Scientist: Which surface of the target, a putative 4-hydroxy-4-methyl-2-oxoglutarate aldolase from Pseudomonadota, does this 73-residue minibinder cover?

The target sequence is: MSDQITKEQINALREIDTPTICNLIEMAKPSRRGYGYTVEHLHCLLPDMKPIVGYAKTATMRAKQPSKYSPEEYLQIRNSYFDYLDQGESPKISIVQDLDERPGYGAFWGEVFSACHKALGCVGAVTNGSIRDLDMIADNFQLLAGVIAPSHAYIHIVDWNCEVNVHGMVVQDNDLIHADRHGAVVIPEDVVAEIIDALDLMLRREKVILDVARGSDFSVEKLKDAWKQSSQIKE

The starting binder is: RVLTLEEIFEILRERLRGVSEEDQEEFFEQLEEFLEDKQFQRYYRHTGDPEFLQDLIFYLFRNFVEERGLEPN

The two are predicted to dock like this:
């Protein structure tokens, strides 16, 4: 049967920030500690927006040199890319790897392309490349980008529905993505319910430590005890 | 030094010899599933760091032992 998550699960995930999602993934699937997330800085267009959650639509691009295709051939490529974006159900998140040796040479994302992607069911995008038109990006369309740059240069789509790597996060089509101002992470679909259910436990474990660290009667001995007590909370 | 996967498996088999056959089989099934996992293989293809892999496998072993209250040798 399909691994698709429910709208209720999507809404629940959007209430949890991306760093907390990373911790919950580790609790549910310890082998996921240390990979599956972006490890380099990304500019975040809408830092106060709730996290975005969606199924990945993947592509690669270049901008430093023109496409090898004629204008007529490239029109067909771009149309096929739009057909690809249209497949599947919302919410979608576009994950675009800039293949240039120095990513960000040309901005893939601007006013027009953000509007197109939003119309096709994307709630945002994550790229190691650049963005521009910051004041004109589609409403409520989140962008995480490695670079802010003024020119599109020779932007062109190279491939889509392919494996991409954005700042260490390796993504394939239909991976479940969670992203906010901290970056992005791939959520293993098989543990989504477990992740949501574990939030309360994780927060109670953290509260034991935080109450001591933030308390007015602090001591290092109390901190050591708090860490021990935290590890002993099972439910 | 960085061990080969074969050496790591042999060490872990020895560590688990005193534990029930069922727990031994379960651990190695989980380890094989992890190593064959597509998300992990995609990631490892990009990193190619055998020291990372070795440390991760021993971490997974310790985590398995702790969760089940086992006493390996």
């Amino acid at each position: 049967m399909s691994d698709q998550i429910t709208k209720e699960q999507i809404n629940a995930l959007r209430e949890i920030d991306t760093p907390t999602i990373c911790n919950l993934i580790e609790m549910a699937k310890p082998s996921r500690r240390g990979y599956g997330y972006t490890v380099e800085h990304l500019h975040c267009l809408l830092p106060d927006m709730k996290p975005i959650v969606g199924y990945a639509k993947t592509a690669t691009m270049r901008a430093k040199q023109p496409s090898k295709y004629s204008p007529e051939e490239y029109l067909q490529i771009r149309n096929s890319y739009f057909d690809y974006l249209d497949q599947g159900e919302s919410p979608k998140i576009s994950i675009v790897q800039d293949l240039d040796e120095r990513p960000g040479y040309g901005a893939f994302w601007g006013e027009v392309f953000s509007a197109c992607h939003k119309a096709l069911g994307c709630v945002g995008a994550v790229t190691n490349g650049s963005i521009r038109d910051l004041d004109m990006i589609a409403d409520n369309f989140q962008l995480l980008a490695g670079v802010i740059a003024p020119s599109h240069a020779y932007i062109h789509i190279v491939d889509w529905n392919c494996e991409v790597n954005v700042h260490g996060m390796v993504v394939q089509d239909n991976d479940l993505i969670h992203a906010d101002r901290h970056g992005a992470v791939v959520i293993p679909e098989d543990v989504v319910a477990e992740i949501i259910d574990a939030l309360d436990l994780m927060l109670r474990r953290e509260k034991v430590i935080l109450d001591v660290a933030r308390g007015s009667d602090f001591s290092v001995e109390k901190l050591k005890d708090a860490w021990k007590q935290s590890s002993q909370i099972k439910e | 030094r960085v061990l080969t996967l074969e050496e790591i498996f042999e060490i872990l088999r020895e560590r688990l010899r005193g534990v029930s056959e069922e727990d031994q089989e379960e651990f190695f099934e989980q380890l094989e599933e992890f190593l064959e996992d597509k998300q992990f293989q995609r990631y490892y293809r990009h990193t190619g760091d055998p020291e990372f892999l070795q440390d991760l496998i021993f971490y997974l072993f310790r985590n398995f032992v702790e969760e089940r209250g086992l006493e390996p040798n």

Colleague: The site joins a stretch of helix and loop, target E26 to Y35, with strands and loops between target E163 and E189. It mixes charged and nonpolar side chains. Every structure and outcome here comes from computational prediction, with no binding measured. The starting binder has no reliable placement on the target.

Scientist: The first trial is L56Q+E67K, both in binder helix 4. What happens?

Colleague: A large predicted gain, and both mutations carry forward. The binder now has a defined position, with its Q56 hydrogen bonding to the backbone of target S31 and R33, which a leucine side chain cannot do. Binder K67 only grazes target M27 and P30. The glutamine offers the more obvious explanation, but neither mutation is tested alone.

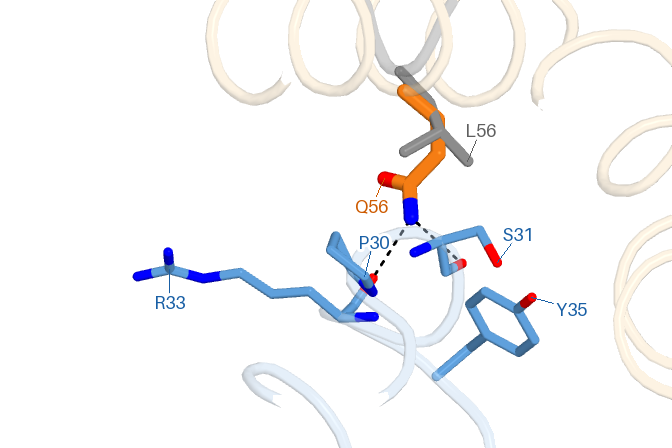
Binder L56Q, old side chain gray and new orange, with target P30, S31, R33 and Y35 in blue. Here and below, any dashes link polar atoms that lie close in one sampled model; the description keeps to bonds found in a majority of the models.

Scientist: What about F34M+L60G, in helices 2 and 4?

Colleague: It underperforms badly in silico against the best design so far. Binder F34 rests against target S31, and binder L60 against target P30 and S31, whereas the variant has no dependable placement. Glycine removes a side chain and tends to loosen helices, so both packing and fold may suffer.

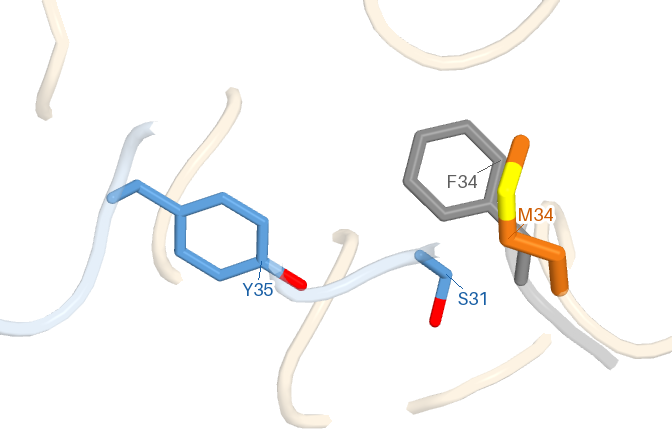
Binder F34M with target S31 and Y35.

Scientist: And D37P+R45P, in a loop and helix 3?

Colleague: This is expected to be a much weaker binder. Binder D37 and R45 form salt bridges with target K29 and E163, respectively. Prolines supply neither charge, and one may also distort helix 3. No convincing complex emerges.

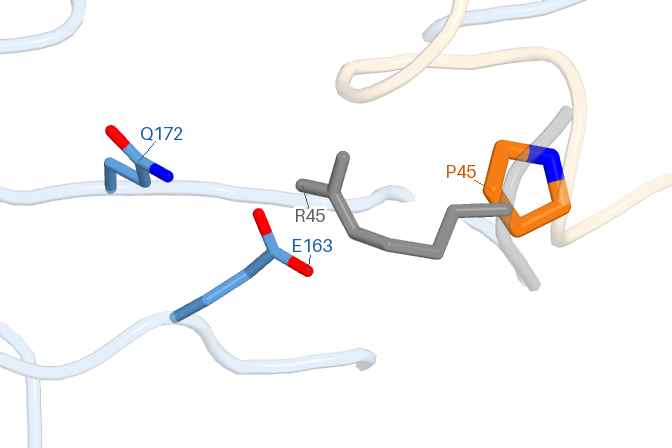
Binder R45P, overlaid on the earlier design's pose, with target E163 and Q172.

Scientist: How does F34L+K67L fare?

Colleague: Another large predicted loss, leaving the binder's position uncertain. Leucine replaces both the ring lying against target S31 and the lysine brushing target M27 and P30. Nonpolar character alone may be insufficient at binder position 34, though either mutation could be responsible.

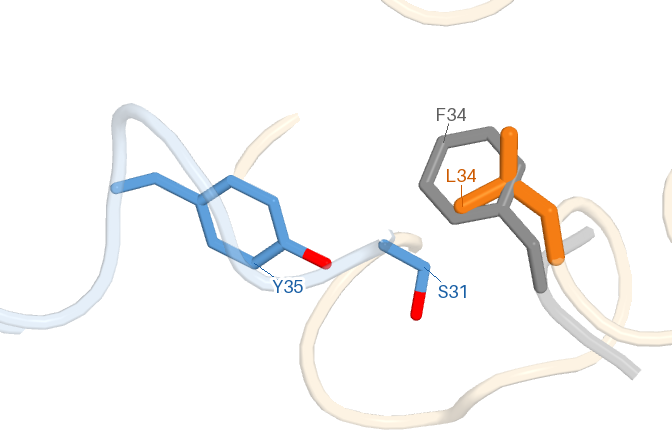
Binder F34L beside target S31 and Y35.

Scientist: What comes of Q39H+Y43F, in helix 3?

Colleague: It outperforms in silico and becomes the best design so far. Binder Q39 touches target R32 and Y35 and hydrogen bonds to the backbone of target V170; histidine trades these for packing against target P188. Binder position 43 sheds its hydroxyl and stays against target Y35. Rings often sit well on proline, but the credit belongs to the pair.

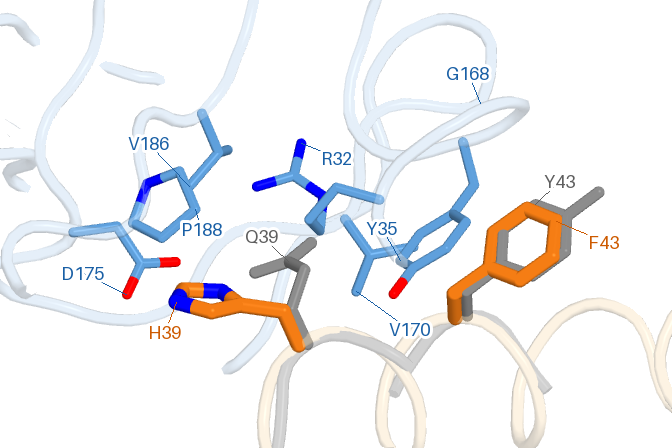
Binder Q39H+Y43F with target R32, Y35, V170 and P188.

Scientist: From that design, what does R42Y+K67F do?

Colleague: The predicted loss is large. Tyrosine at binder position 42 keeps the hydrogen bond to target Q172 and reaches target V170, but cannot replace arginine's salt bridge to target D175. Binder K38 picks up that acid instead. Binder F67 finds no lasting partner, and binder F52 slips off target G34. The missing arginine charge may contribute.

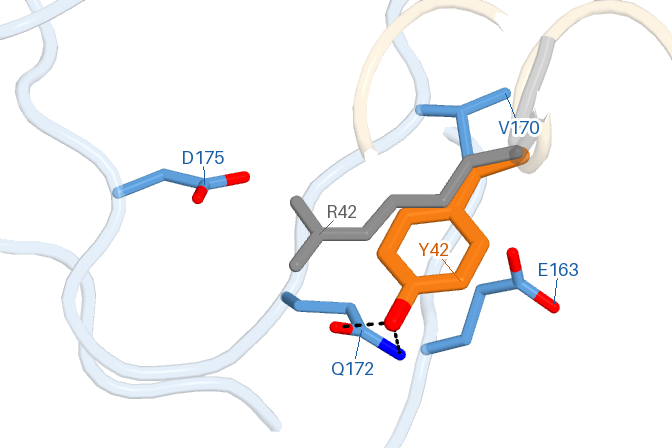
Binder R42Y with target E163, V170, Q172 and D175.

Scientist: And R42K+F52H, in helices 3 and 4?

Colleague: It is expected to bind far more weakly, and has no reliable placement. Binder R42 engages target E163, Q172 and D175, while binder F52 covers target G34 and Y35. Lysine keeps the charge but lacks arginine's broad hydrogen-bonding tip, and histidine is more polar than phenylalanine. Either difference could matter.

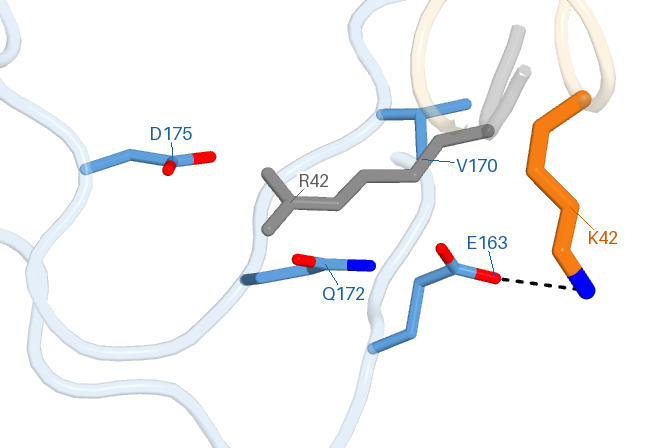
Binder R42K near target E163, V170, Q172 and D175.

Scientist: What is the result for F34H+L60Y?

Colleague: It underperforms by a wide margin in silico. Both new rings still touch target S31, but binder position 60 loses target P30. Binder F52 also leaves target G34 and Y35, and binder Q56 loses its bond to the target R33 backbone. Perhaps the bulkier tyrosine shifts helix 4.

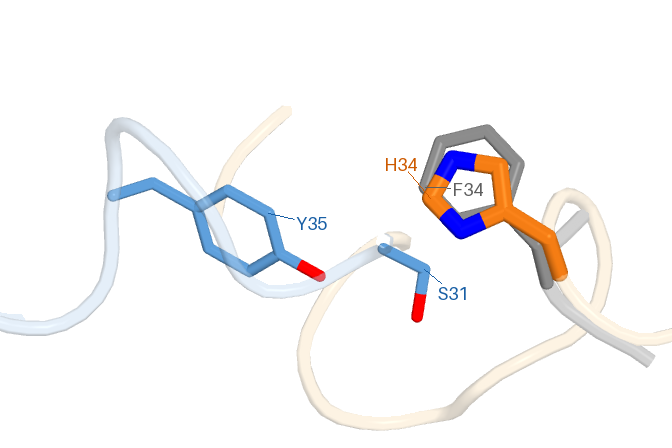
Binder F34H with target S31 and Y35.

Scientist: How about E25R+N63H, in helices 2 and 4?

Colleague: The prediction is essentially unchanged, so neither mutation is kept. Binder position 25 makes no persistent target contact with either charge, and histidine at 63 meets target P30 as asparagine does. A new hydrogen bond from binder H39 to target E189 brings no evident net benefit.

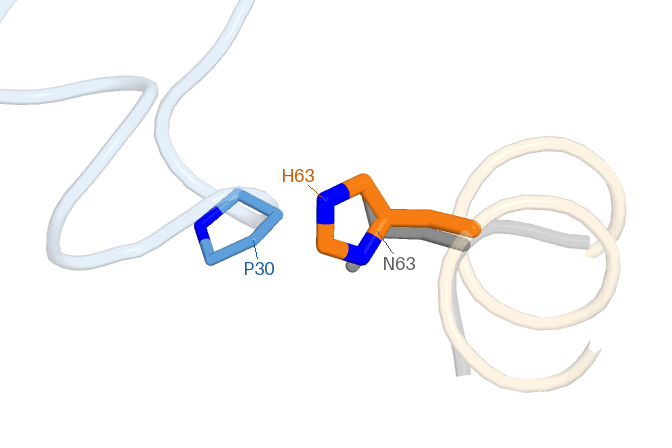
Binder N63H beside target P30.

Scientist: What happens with H39F+P50E?

Colleague: This is expected to be a stronger binder, and both mutations carry forward. Binder F39 spans target V186 as well as P188, a nonpolar patch that plausibly suits phenylalanine. Binder R42 adds contact with target V170, although binder D37 loses its salt bridge to target K29. Binder E50 has no regular target partner, but replacing proline might help helix 4.

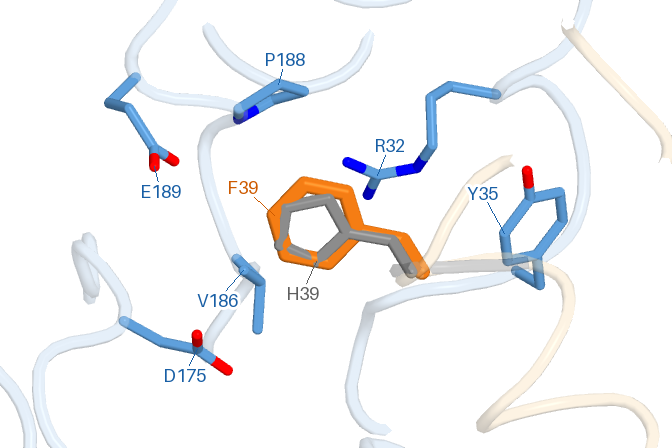
Binder H39F with target Y35, V186, P188 and E189.

Scientist: Building on that, what does F34Y+Y59M give?

Colleague: A large predicted loss. Binder Y34 still meets target S31. However, binder Y59 lies against target P30 and R33, while methionine only skims the proline. Binder L60 and N63 lose their packing too, suggesting that the ring at 59 helps seat this part of helix 4.

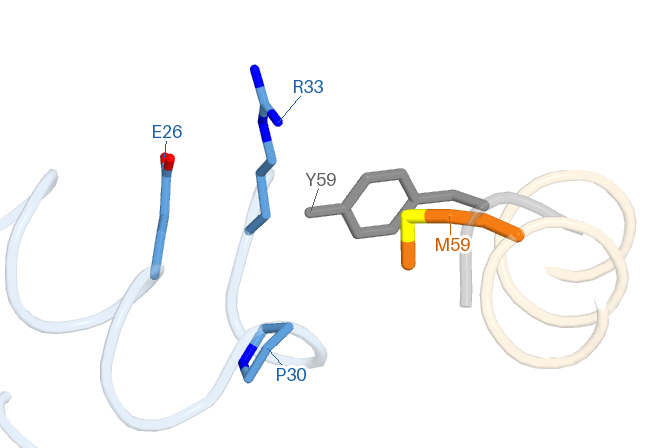
Binder Y59M with target E26, P30 and R33.

Scientist: And F40Y+F52T?

Colleague: In silico, it underperforms heavily. Binder position 40, in helix 3, stays against target Y35, but threonine at 52 loses target G34 and Y35, probably for lack of reach. Binder Q56 also loses its backbone hydrogen bonds, and binder K38 its salt bridge to target E189.

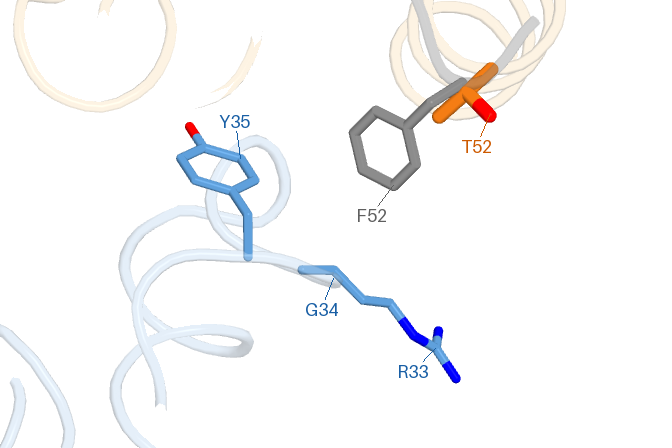
Binder F52T with target R33, G34 and Y35.

Scientist: How does F34Y+F43E compare?

Colleague: A much weaker binder is expected. The new residues still touch target S31 and Y35, respectively, but a carboxylate may sit poorly among aromatic rings. Binder F40 loses target Y35, binder F52 loses target G34, and binder H46 loses its hydrogen bond to target E163. Added salt bridges to target K29 and E163 do not compensate.

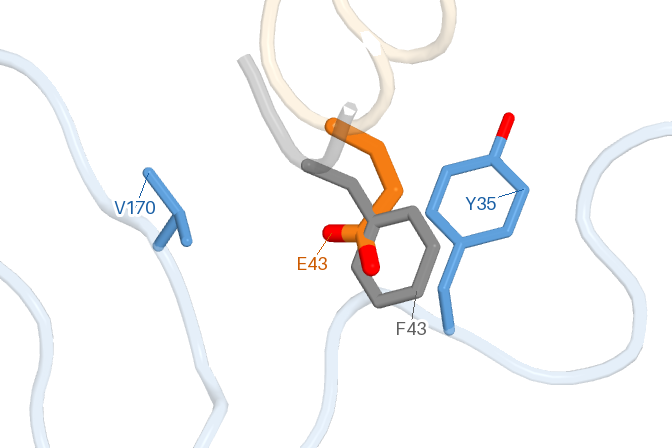
Binder F43E with target Y35 and V170.

Scientist: What about K38Y+L60T?

Colleague: That brings a large predicted loss, with no trustworthy docking arrangement. Tyrosine removes the charge pairing binder K38 with target E189, and threonine shortens the side chain covering target P30 and S31. Their effects cannot be separated.

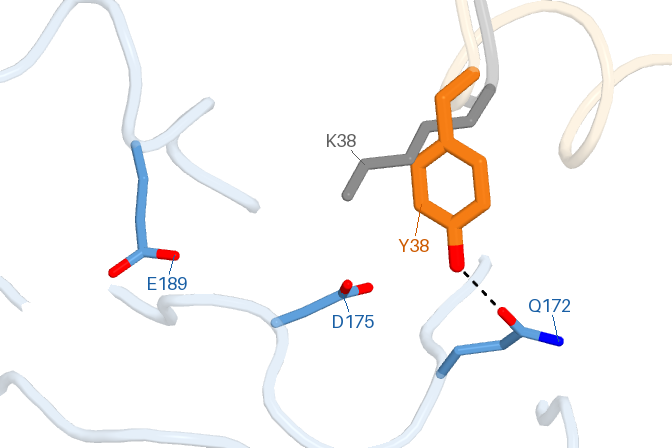
Binder K38Y with target Q172, D175 and E189.

Scientist: And R42L+L60I?

Colleague: It underperforms severely in silico, again without a settled position. Leucine cannot reproduce arginine's hydrogen bond to target Q172 or salt bridge to target D175. Isoleucine stays nonpolar, but branches nearer the backbone and may fit target P30 and S31 differently.

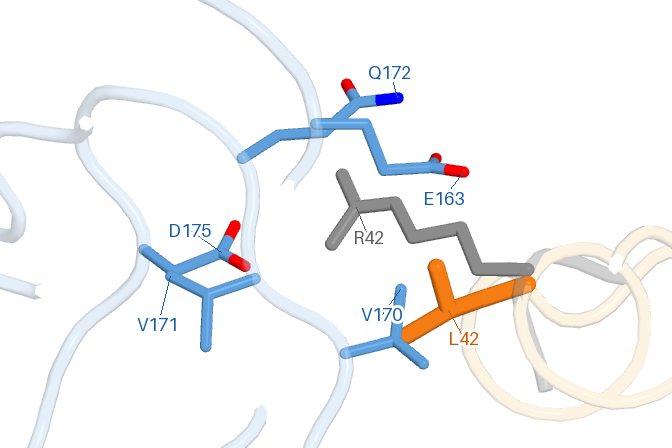
Binder R42L, overlaid on the earlier design's pose, with target E163, V170, Q172 and D175.

Scientist: What does Q56Y+N63W do?

Colleague: It is expected to be a far weaker binder. Binder Y56 retains the backbone hydrogen bonds and adds packing against target S31, R33 and Y35, while binder W63 keeps target P30. Yet binder F52 loses target G34 and Y35, and binder K38 loses target E189. Larger rings may gain local contact by displacing other parts of the interface.

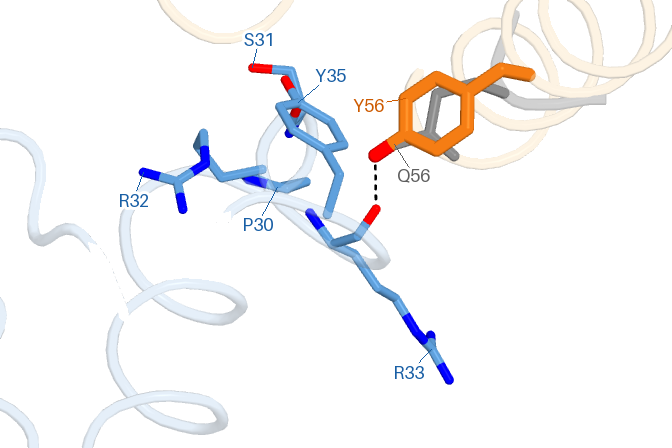
Binder Q56Y with target S31, R33 and Y35.

Scientist: How does R42Y+H46M, in helix 3, turn out?

Colleague: As a large predicted loss. Binder Y42 keeps target V170 and Q172 but loses target E163 and D175. Binder M46 preserves packing against target N165 and V170, without histidine's hydrogen bonds to target E163 and N165. Binder K38 switches from target E189 to D175. This patch seems to need polar partners as well as coverage.

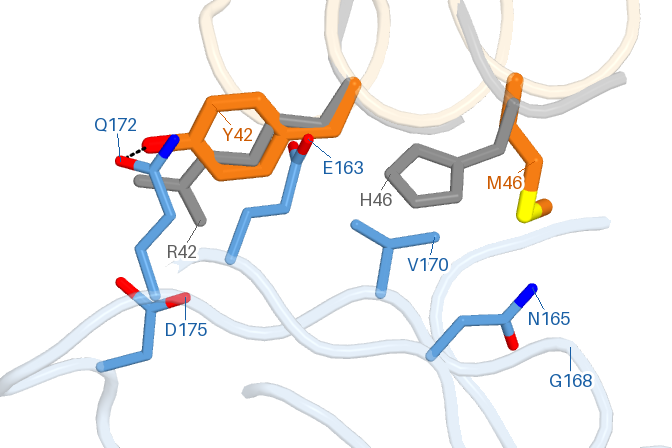
Binder R42Y+H46M with target E163, N165, V170, Q172 and D175.

Scientist: And F39H+H46Q?

Colleague: It underperforms in silico, though less drastically. Binder H39 keeps target P188 but loses V186. Binder Q46 preserves the hydrogen bonds while losing packing against target N165. Binder R42 leaves target V170, and binder D37 regains target K29. Much of this reverses the contact changes of H39F+P50E, which supports phenylalanine at 39 without isolating it.

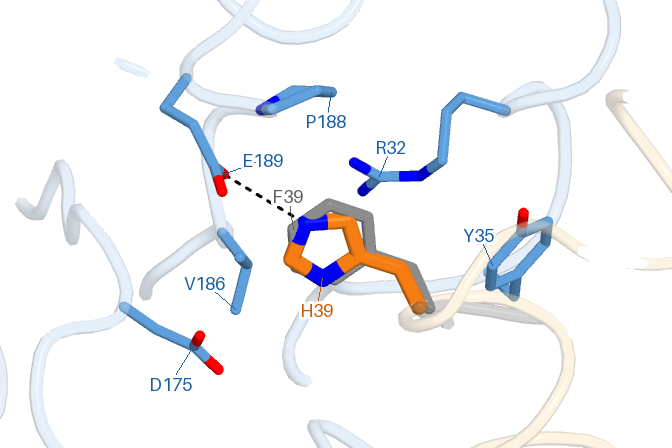
Binder F39H with target Y35, V186, P188 and E189.

Scientist: Which design is best overall?

Colleague: The one from the H39F+P50E trial. It carries Q39F+Y43F+P50E+L56Q+E67K relative to the start, is expected to be a much stronger binder, and has a confidently predicted interface.

Its sequence is: RVLTLEEIFEILRERLRGVSEEDQEEFFEQLEEFLEDKFFQRFYRHTGDEEFLQDQIFYLFRNFVEKRGLEPN

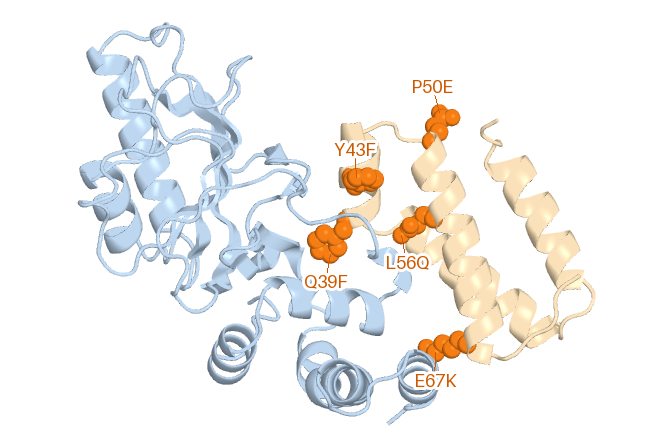
The final complex, target pale blue and binder pale orange, with side chains that differ from the start as orange spheres.

Scientist: So what does this target want from a binder?

Colleague: The predictions favor an interface carried mainly by binder helices 3 and 4. Phenylalanines at binder positions 40, 43 and 52 gather around target Y35, and another at 39 covers target V186 and P188. Binder F34, Y59, L60 and N63 fit around target P30 and S31, while binder Q56 offers hydrogen bonds to the target backbone with little bulk.

On the acidic side, they favor positive charge and hydrogen bonding: binder R42 for target Q172 and D175, binder K38 for target E189, binder R45 for target E163, and binder H46 for target E163 and N165.

They disfavor glycine or proline at helical contact positions, polar replacements for binder F43 or F52, and extra bulk that displaces neighbors. Every variant replacing binder F34, R42 or L60 shows a large predicted loss, even with similar side chains. Because all mutations come in pairs, these preferences remain inferences, but they point toward preserving the aromatic packing and the polar network together.